# Reading a minibinder's interface with an Imm45 family immunity protein

The target is an Imm45 family immunity protein from Pseudomonas.

Target sequence: MYEWKRLSDFDDLIARGVVIRSPSGGLYEEYVDIIVFDPLDRNRGMGGLIVSGQKAGMYLAIFPVESTEGRCLKKRWVIENWQRWFFPGVDVGDVYCARFPAPASLPKS

Starting minibinder: MNYEKLSLRKKKYFVLKESRILIFNSFKSGDIAERLMEKVFKIFDDLKEKNADEEELKEGIKEIARLYKEFKKEDQ

This is the structural model for those sequences.
């Protein structure tokens, strides 16, 4: 089932395809969605791609290798490094994760 | 919403986030981008530690721009 969980309650390892929803810090959109992806570079960690709002399609960052274990983001690293690598000024307690983007539905079936 | 209307604390956060986004979307080499980001993080940490005012923030922005141009030469 598709559902949003607080980042703090999510899996210890955050796999590619997970969507992280954060308050934006108040400048443009109220919330911004980031999808976790694998840049396929063993010298780097996973990446974050912006998938909502004005900056959709841009990288949020390519995270450093210490962020990543087994090609997943370490949740503890994400929480500890939120200010530098995600949305400074945002309380991580207000951040949510979904295991994947909202699933497509069939037309009236 | 207008950058100039942001509180000084929010201006500092905005500068850090926008610099990072720019760097990771404009550099070919992840290694060069990461080295530049280490310097940007240090500038941001210093601005926070000294509770930098508006003019000191402007000087920090100029230094980030100078470093960006320097590192882009290496990224050729």
């Amino acid at each position: 089932m598709y559902e949003w969980k607080r980042l703090s309650d999510f899996d210890d390892l955050i796999a590619r395809g997970v969507v992280i929803r954060s308050p934006s810090g108040g400048l443009y959109e109220e919330y911004v969605d980031i999808i976790v992806f694998d840049p396929l570079d063993r010298n780097r960690g996973m990446g974050g791609l912006i998938v909502s709002g004005q900056k959709a399609g841009m990288y949020l960052a390519i995270f450093p290798v210490e962020s990543t274990e087994g090609r997943c983001l370490k949740k503890r690293w994400v929480i500890e490094n939120w200010q530098r690598w995600f949305f400074p000024g945002v309380d991580v307690g207000d951040v949510y994760c979904a295991r994947f983007p909202a699933p497509a539905s069939l037309p009236k079936s | 919403m207008n950058y100039e209307k942001l509180s000084l604390r929010k201006k500092k956060y905005f500068v850090l986030k926008e610099s990072r986004i720019l760097i990771f979307n404009s550099f070919k080499s992840g290694d060069i981008a990461e080295r530049l980001m280490e310097k940007v993080f240090k500038i941001f940490d210093d601005l926070k530690e000294k509770n930098a005012d508006e003019e000191e923030l402007k000087e920090g922005i100029k230094e980030i721009a100078r470093l960006y141009k320097e590192f882009k030469k290496e990224d050729q």

Every structure and binding outcome here comes from prediction, with nothing measured in the lab.

## The faces of helices 1 and 2

The first variant, I21V/E34Q, ranks lower than the starting sequence, which remains the working design. On binder helix 1, I21 rests against the target's K55, M58 and L60, while the shorter valine reaches only M58. On helix 2, E34 just grazes target R44 and P64, and glutamine keeps only the brush with P64. Lost hydrophobic packing at position 21 seems the likelier cause, though the changes are not tested separately.

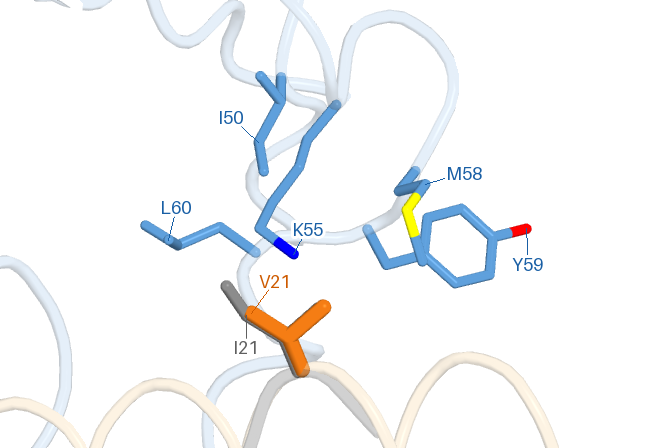
I21V beside target K55, M58 and L60, with the old side chain in gray, the new one in orange and target residues in blue. Each close-up shows one of several predicted models, with close polar atoms joined by dashes; the text goes by what most predictions agree on, which may be fewer bonds.

F41D drops far below the working design. The binder's F41, on helix 2, lies against target R84 and W85. Aspartate trades that packing for a salt bridge with R84, and binder R20 loses its contacts with target L60 and its hydrogen bond to the W85 backbone. Binder Y13 picks up target Q83, but the new contacts appear to be poor substitutes for an aromatic ring.

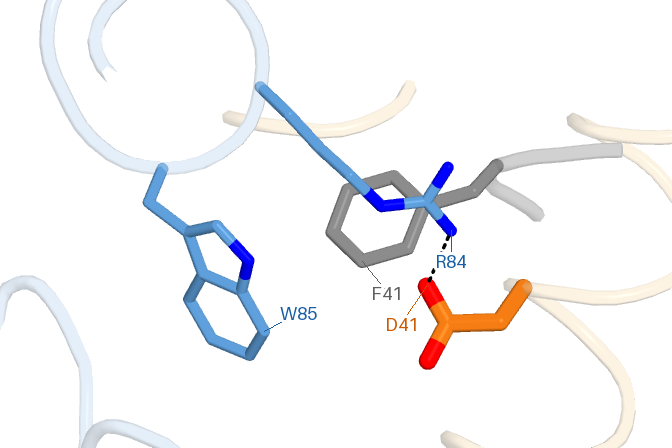
F41D with target R84 and W85.

With I21W/F24M, the ranking is also far lower. In the working design, these helix 1 residues cover neighboring patches: I21 meets target K55, M58 and L60, and F24 meets target A61, I62 and W85. The variant cannot be placed reliably on the target, so its contacts are unknown. Tryptophan may be too bulky, flexible methionine may be a poor stand-in for a flat ring, or both.

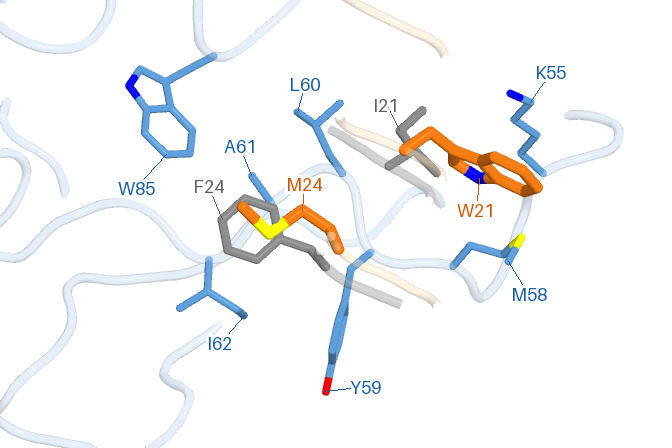
I21W/F24M among target K55, M58, L60, A61, I62 and W85.

## Along helix 1

Y13D/R20T ranks far lower. Binder Y13 normally lies over target P88 and G89, while binder R20 donates hydrogen bonds to the backbone of target L60, R84, W85 and F86. Arginine suits this site because its long chain carries a spread of donors to the backbone oxygens. The variant removes both the ring and the arginine and yields no dependable complex, leaving their shares of the loss unclear.

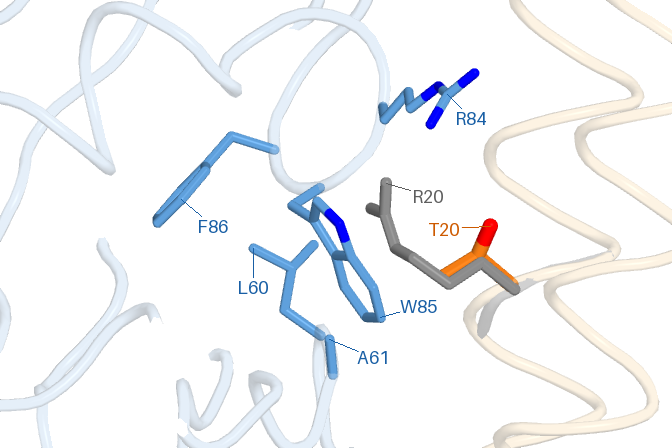
R20T near target L60, R84, W85 and F86, with the variant laid onto the earlier design's pose.

M1V/R20F lands far below the working design too. The binder's M1, in the N-terminal loop, touches target L27 before the change; afterward, the whole binder's placement is uncertain. Phenylalanine at position 20 brings a rigid ring with no hydrogen bond donors to a site lined with target backbone. That is a plausible mismatch, although M1V may contribute.

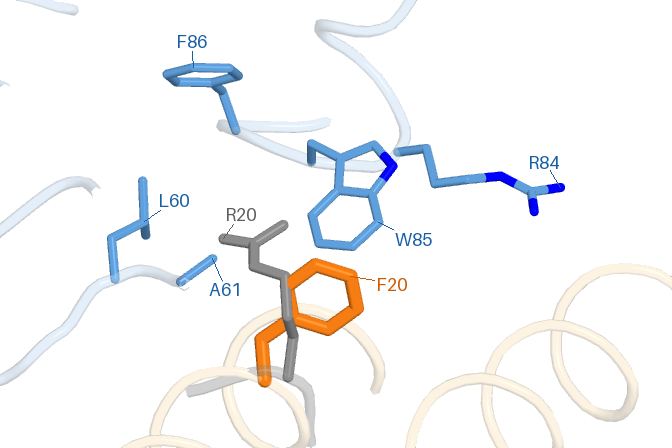
R20F with target L60, A61, R84, W85 and F86.

The single change N25I ranks far lower. Binder N25 sits against target M58 and Y59 and forms a hydrogen bond with the Y59 backbone. Isoleucine's side chain cannot make that bond, and it branches close to the helix. No trustworthy pose emerges, but the result suggests that this spot favors a compact polar group over extra hydrophobic surface.

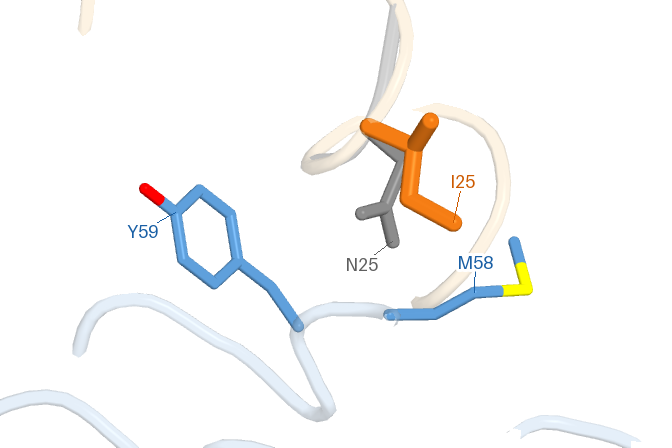
N25I beside target M58 and Y59, with the variant superimposed on the earlier design's pose.

R20T/G60A ranks about level with the working design and is not carried forward. Threonine gives up the arginine's hydrogen bonds and only skims target L60 and A61. Binder position 60, on helix 3, has no lasting target contact either way. Elsewhere, binder Y13 gains target L27, and binder F14 and K17 gain target Y28, while binder M1 and L6 leave L27 and K17 leaves target F87.

The new packing may offset the losses, though the contacts do not fully explain the tie. Arginine is evidently not indispensable at position 20, which casts suspicion on Y13D in the earlier Y13D/R20T pair.

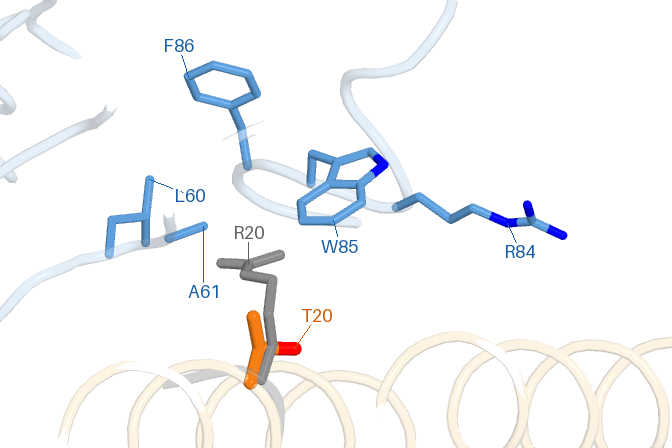
R20T with target L60, A61, R84, W85 and F86.

Pairing changes in Y13F/I21P sends the ranking far lower. Phenylalanine keeps the ring that lies on target P88 and G89, dropping only a hydroxyl. Proline replaces the side chain that meets target K55, M58 and L60, and it removes a backbone hydrogen bond donor within helix 1. A disturbed helix is the natural suspect, but there is no reliable complex in which to check.

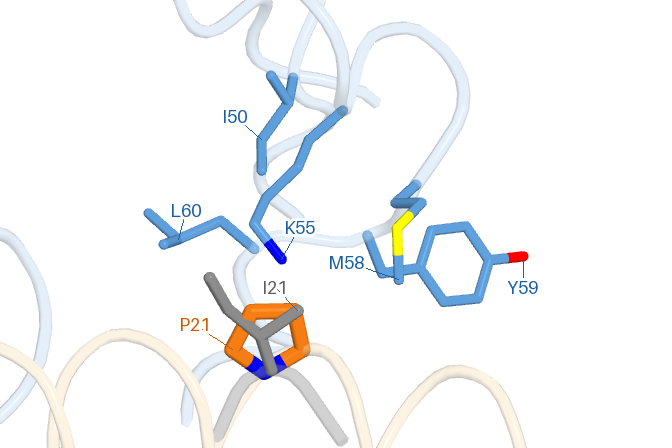
I21P near target K55, M58, Y59 and L60.

## The N-terminal loop and the aromatic contacts

M1Q/E18Y ranks lower. Binder M1 loses its hydrophobic contact with target L27, and the polar glutamine only brushes target G26. On helix 1, tyrosine still leans on target K55, but it cannot replace the salt bridge that E18 makes with that lysine. Each change gives up a chemically well-matched partner, so either could account for the drop.

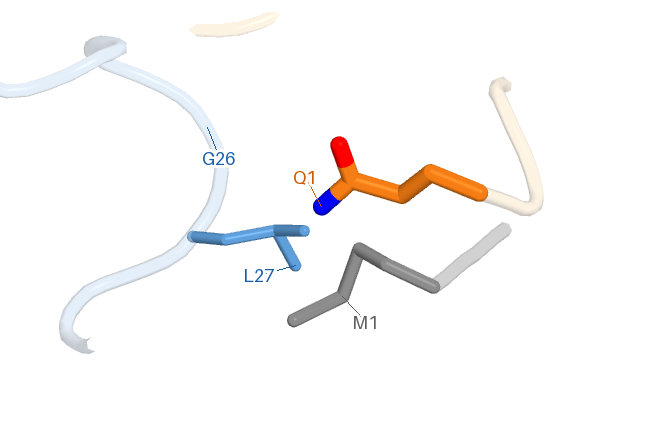
M1Q beside target G26 and L27.

F24H also comes in below the working design. Histidine keeps the packing against target A61 and I62 and adds a hydrogen bond to the I62 backbone. However, it loses contact with target W85, and binder R20 loses its bond to the W85 backbone. The larger, less polar phenyl ring seems to be worth more here than the added hydrogen bond.

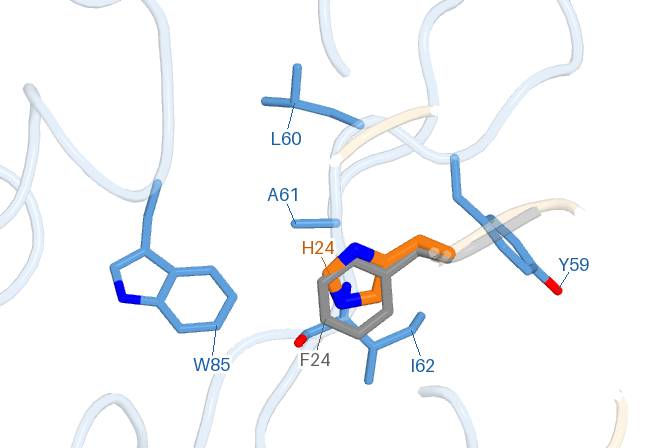
F24H with target A61, I62 and W85.

For Y13L/L16I, the result is a lower rank. Binder Y13 and L16 both press on target P88, with the tyrosine extending to G89. Leucine at position 13 keeps only P88, isoleucine at 16 hardly reaches it, and binder R20 again loses its bond to the target's W85 backbone. Both replacements are hydrophobic, which suggests that shape and reach matter around this proline.

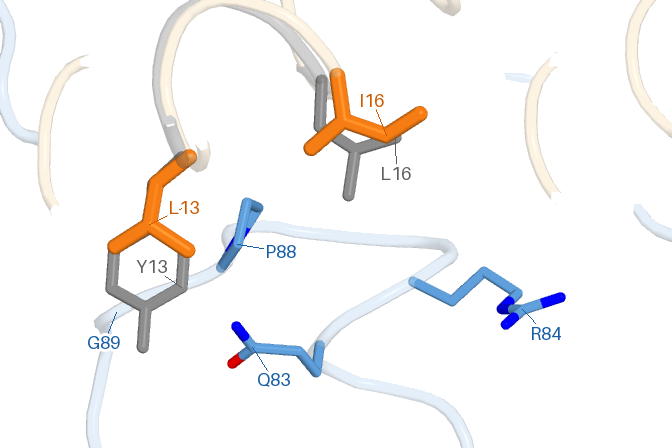
Y13L/L16I near target Q83, R84, P88 and G89.

L6Q/Y13I ranks far lower. In the working design, the binder's loop residue L6 touches target L27, and Y13 covers target P88 and G89. The variant makes the first side chain polar and swaps the second's flat ring for a branched chain. Either could spoil the fit, but the predicted arrangement is too uncertain to show how.

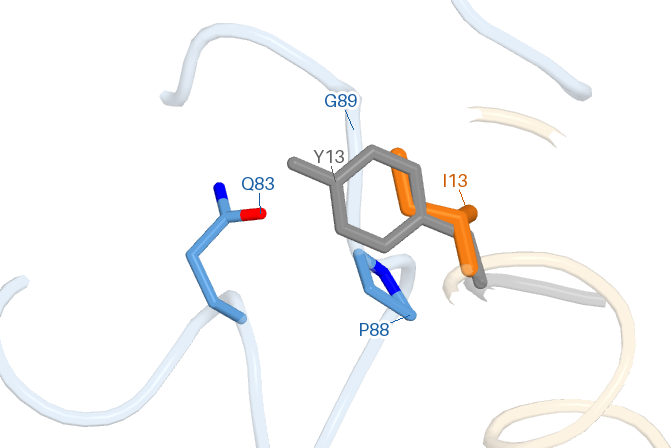
Y13I with target Q83, P88 and G89.

On its own, M1Y lowers the ranking. Methionine at the binder's N-terminus lies against target L27, whereas tyrosine finds no consistent partner. A flexible hydrophobic chain may settle onto that leucine more easily than a rigid ring, so even the tip of the loop appears to count.

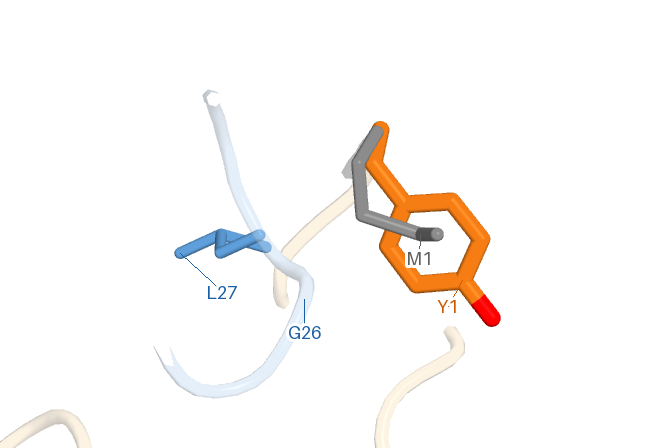
M1Y next to target G26 and L27.

## Helix 2 and the target's R84 to P88 stretch

F41E falls far below the working design. Like aspartate, glutamate replaces packing on target R84 and W85 with a salt bridge to R84. This time the binder shifts: its K10 meets target G89, its Y13 leaves G89 and gains target Q83 and R84, and its M1 and L6 come off target L27. Both acidic replacements suggest that the ring's packing matters more here than pairing with the nearby charge.

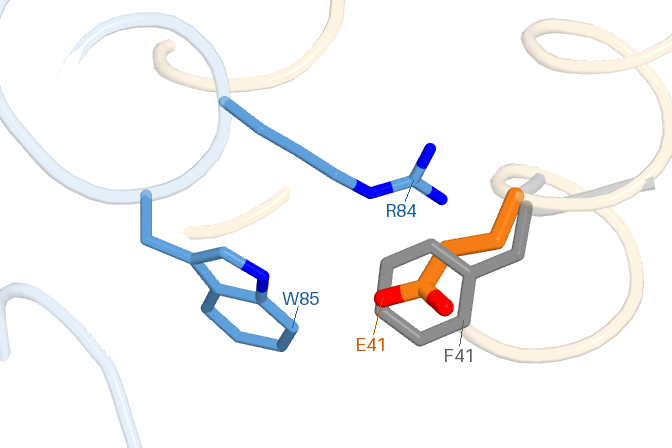
F41E beside target R84 and W85, with the old binder laid onto the new pose.

S26T/F44Y ranks higher and becomes the working design. Binder position 26, on helix 1, makes no persistent target contact as serine or threonine. On helix 2, F44 has none either, and the tyrosine only just reaches target P88. So faint a contact does little to explain the gain. An effect on the binder's own fold is possible, and neither change can take the credit alone.

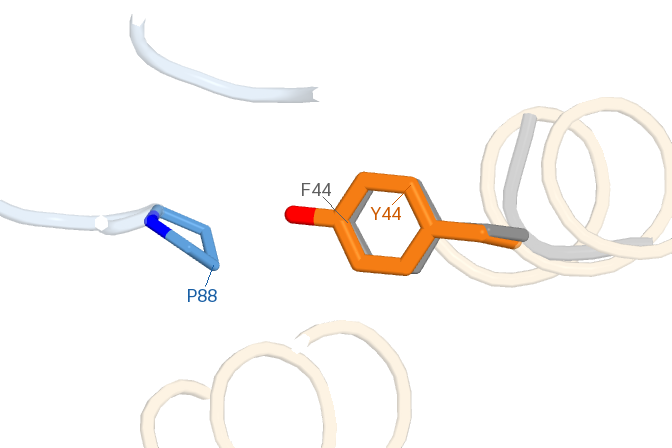
F44Y with target P88.

Added to this new working design, Y13A/D45M ranks far lower. Alanine still touches target P88 but loses G89, and methionine on helix 2 gives up D45's salt bridge with target R84 without finding another partner. Binder K17 also loses P88, and binder R20 loses its packing and hydrogen bond with target L60. Together, the changes seem to loosen contacts beyond their own positions.

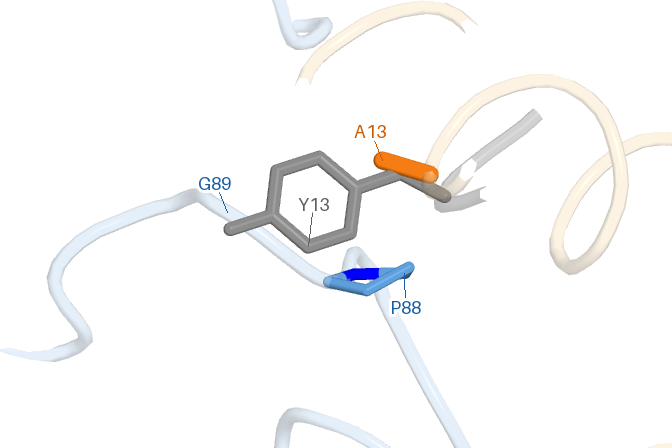
Y13A beside target P88 and G89.

## The middle of helix 1

K17L ranks higher and joins S26T/F44Y in the working design. Lysine lies against target F87 and P88, while leucine sits against target Y28 and F87. Binder E18 now also touches Y28, and binder K10 gains a hydrogen bond to the backbone of target G25. Leucine probably suits these aromatic neighbors because it offers hydrophobic surface without bringing a charge between them.

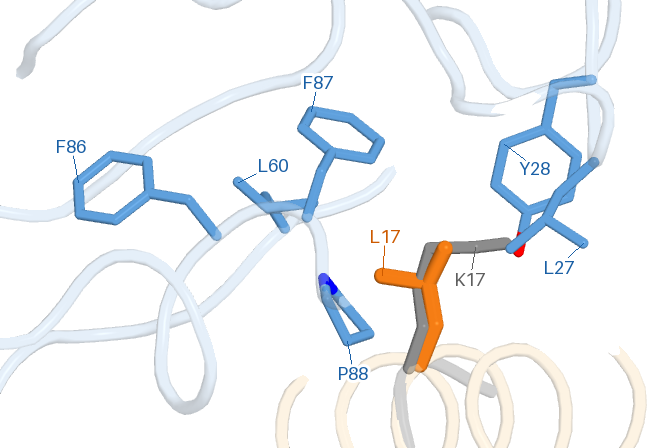
K17L among target L27, Y28, F86, F87 and P88.

R20L ranks far below the updated working design. Leucine cannot supply the arginine's hydrogen bonds to the backbone of target L60, R84, W85 and F86, and the prediction settles on no convincing complex. Read alongside the phenylalanine and threonine variants, this suggests that a sizable hydrophobic group fits the site poorly, while a small polar one can sometimes be accommodated.

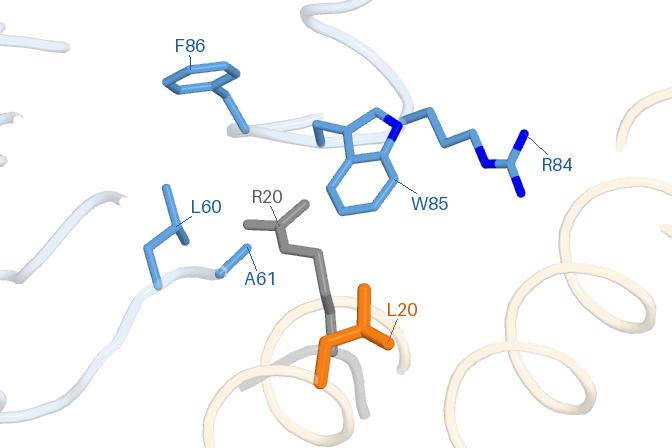
R20L with target L60, A61, R84, W85 and F86.

With L16W, the design ranks far lower. Leucine rests on target P88, but tryptophan turns to target R84, packing against it and hydrogen bonding to its backbone. R84's salt bridge switches from binder D45 to binder E38, while binder F41 loses target W85 and binder R20 loses target A61. The large ring appears to win its contacts at its neighbors' expense.

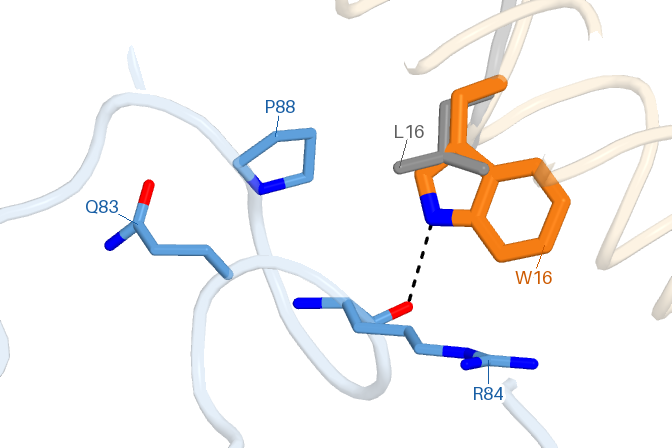
L16W near target Q83, R84 and P88.

## What this target wants from a binder

The best design overall carries K17L/S26T/F44Y. It ranks far higher than the start, and its interface is predicted with confidence.

Final sequence: MNYEKLSLRKKKYFVLLESRILIFNTFKSGDIAERLMEKVFKIYDDLKEKNADEEELKEGIKEIARLYKEFKKEDQ

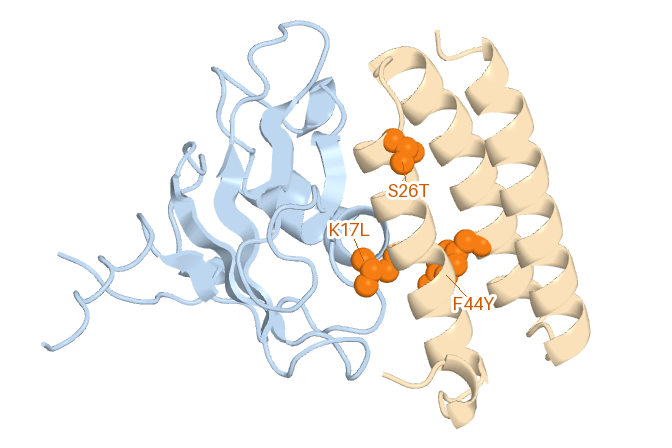
The whole final complex, with the target in pale blue, the binder in pale orange and the side chains changed by K17L/S26T/F44Y as orange spheres.

The predictions favor a binder whose helix 1 presents well-fitted hydrophobic side chains. These are leucine at 17 against target Y28 and F87, isoleucine at 21 against target K55, M58 and L60, and phenylalanine at 24 against target A61, I62 and W85. Binder Y13 and L16 cover target P88, although position 13 is only ever changed alongside another. Helix 2 adds the ring of F41 on target R84 and W85, and the binder's M1, L6 and F14 gather around target L27. Binder T26 and Y44 are favored as a pair, for reasons the contacts leave open.

The favored polar residues have specific partners. Binder R20 bonds to the backbone of target L60, R84, W85 and F86, and binder N25 to that of target Y59. Binder E18 and D45 form salt bridges with target K55 and R84, respectively, though neither is tested alone.

The predictions argue against acidic residues at binder position 41, sizable hydrophobic ones at 20, isoleucine at 25, tryptophan at 16, histidine at 24, tyrosine at 1 and probably proline within helix 1. On this modelled surface, a new hydrogen bond or salt bridge tends to be a poor trade when it costs packing that already fits.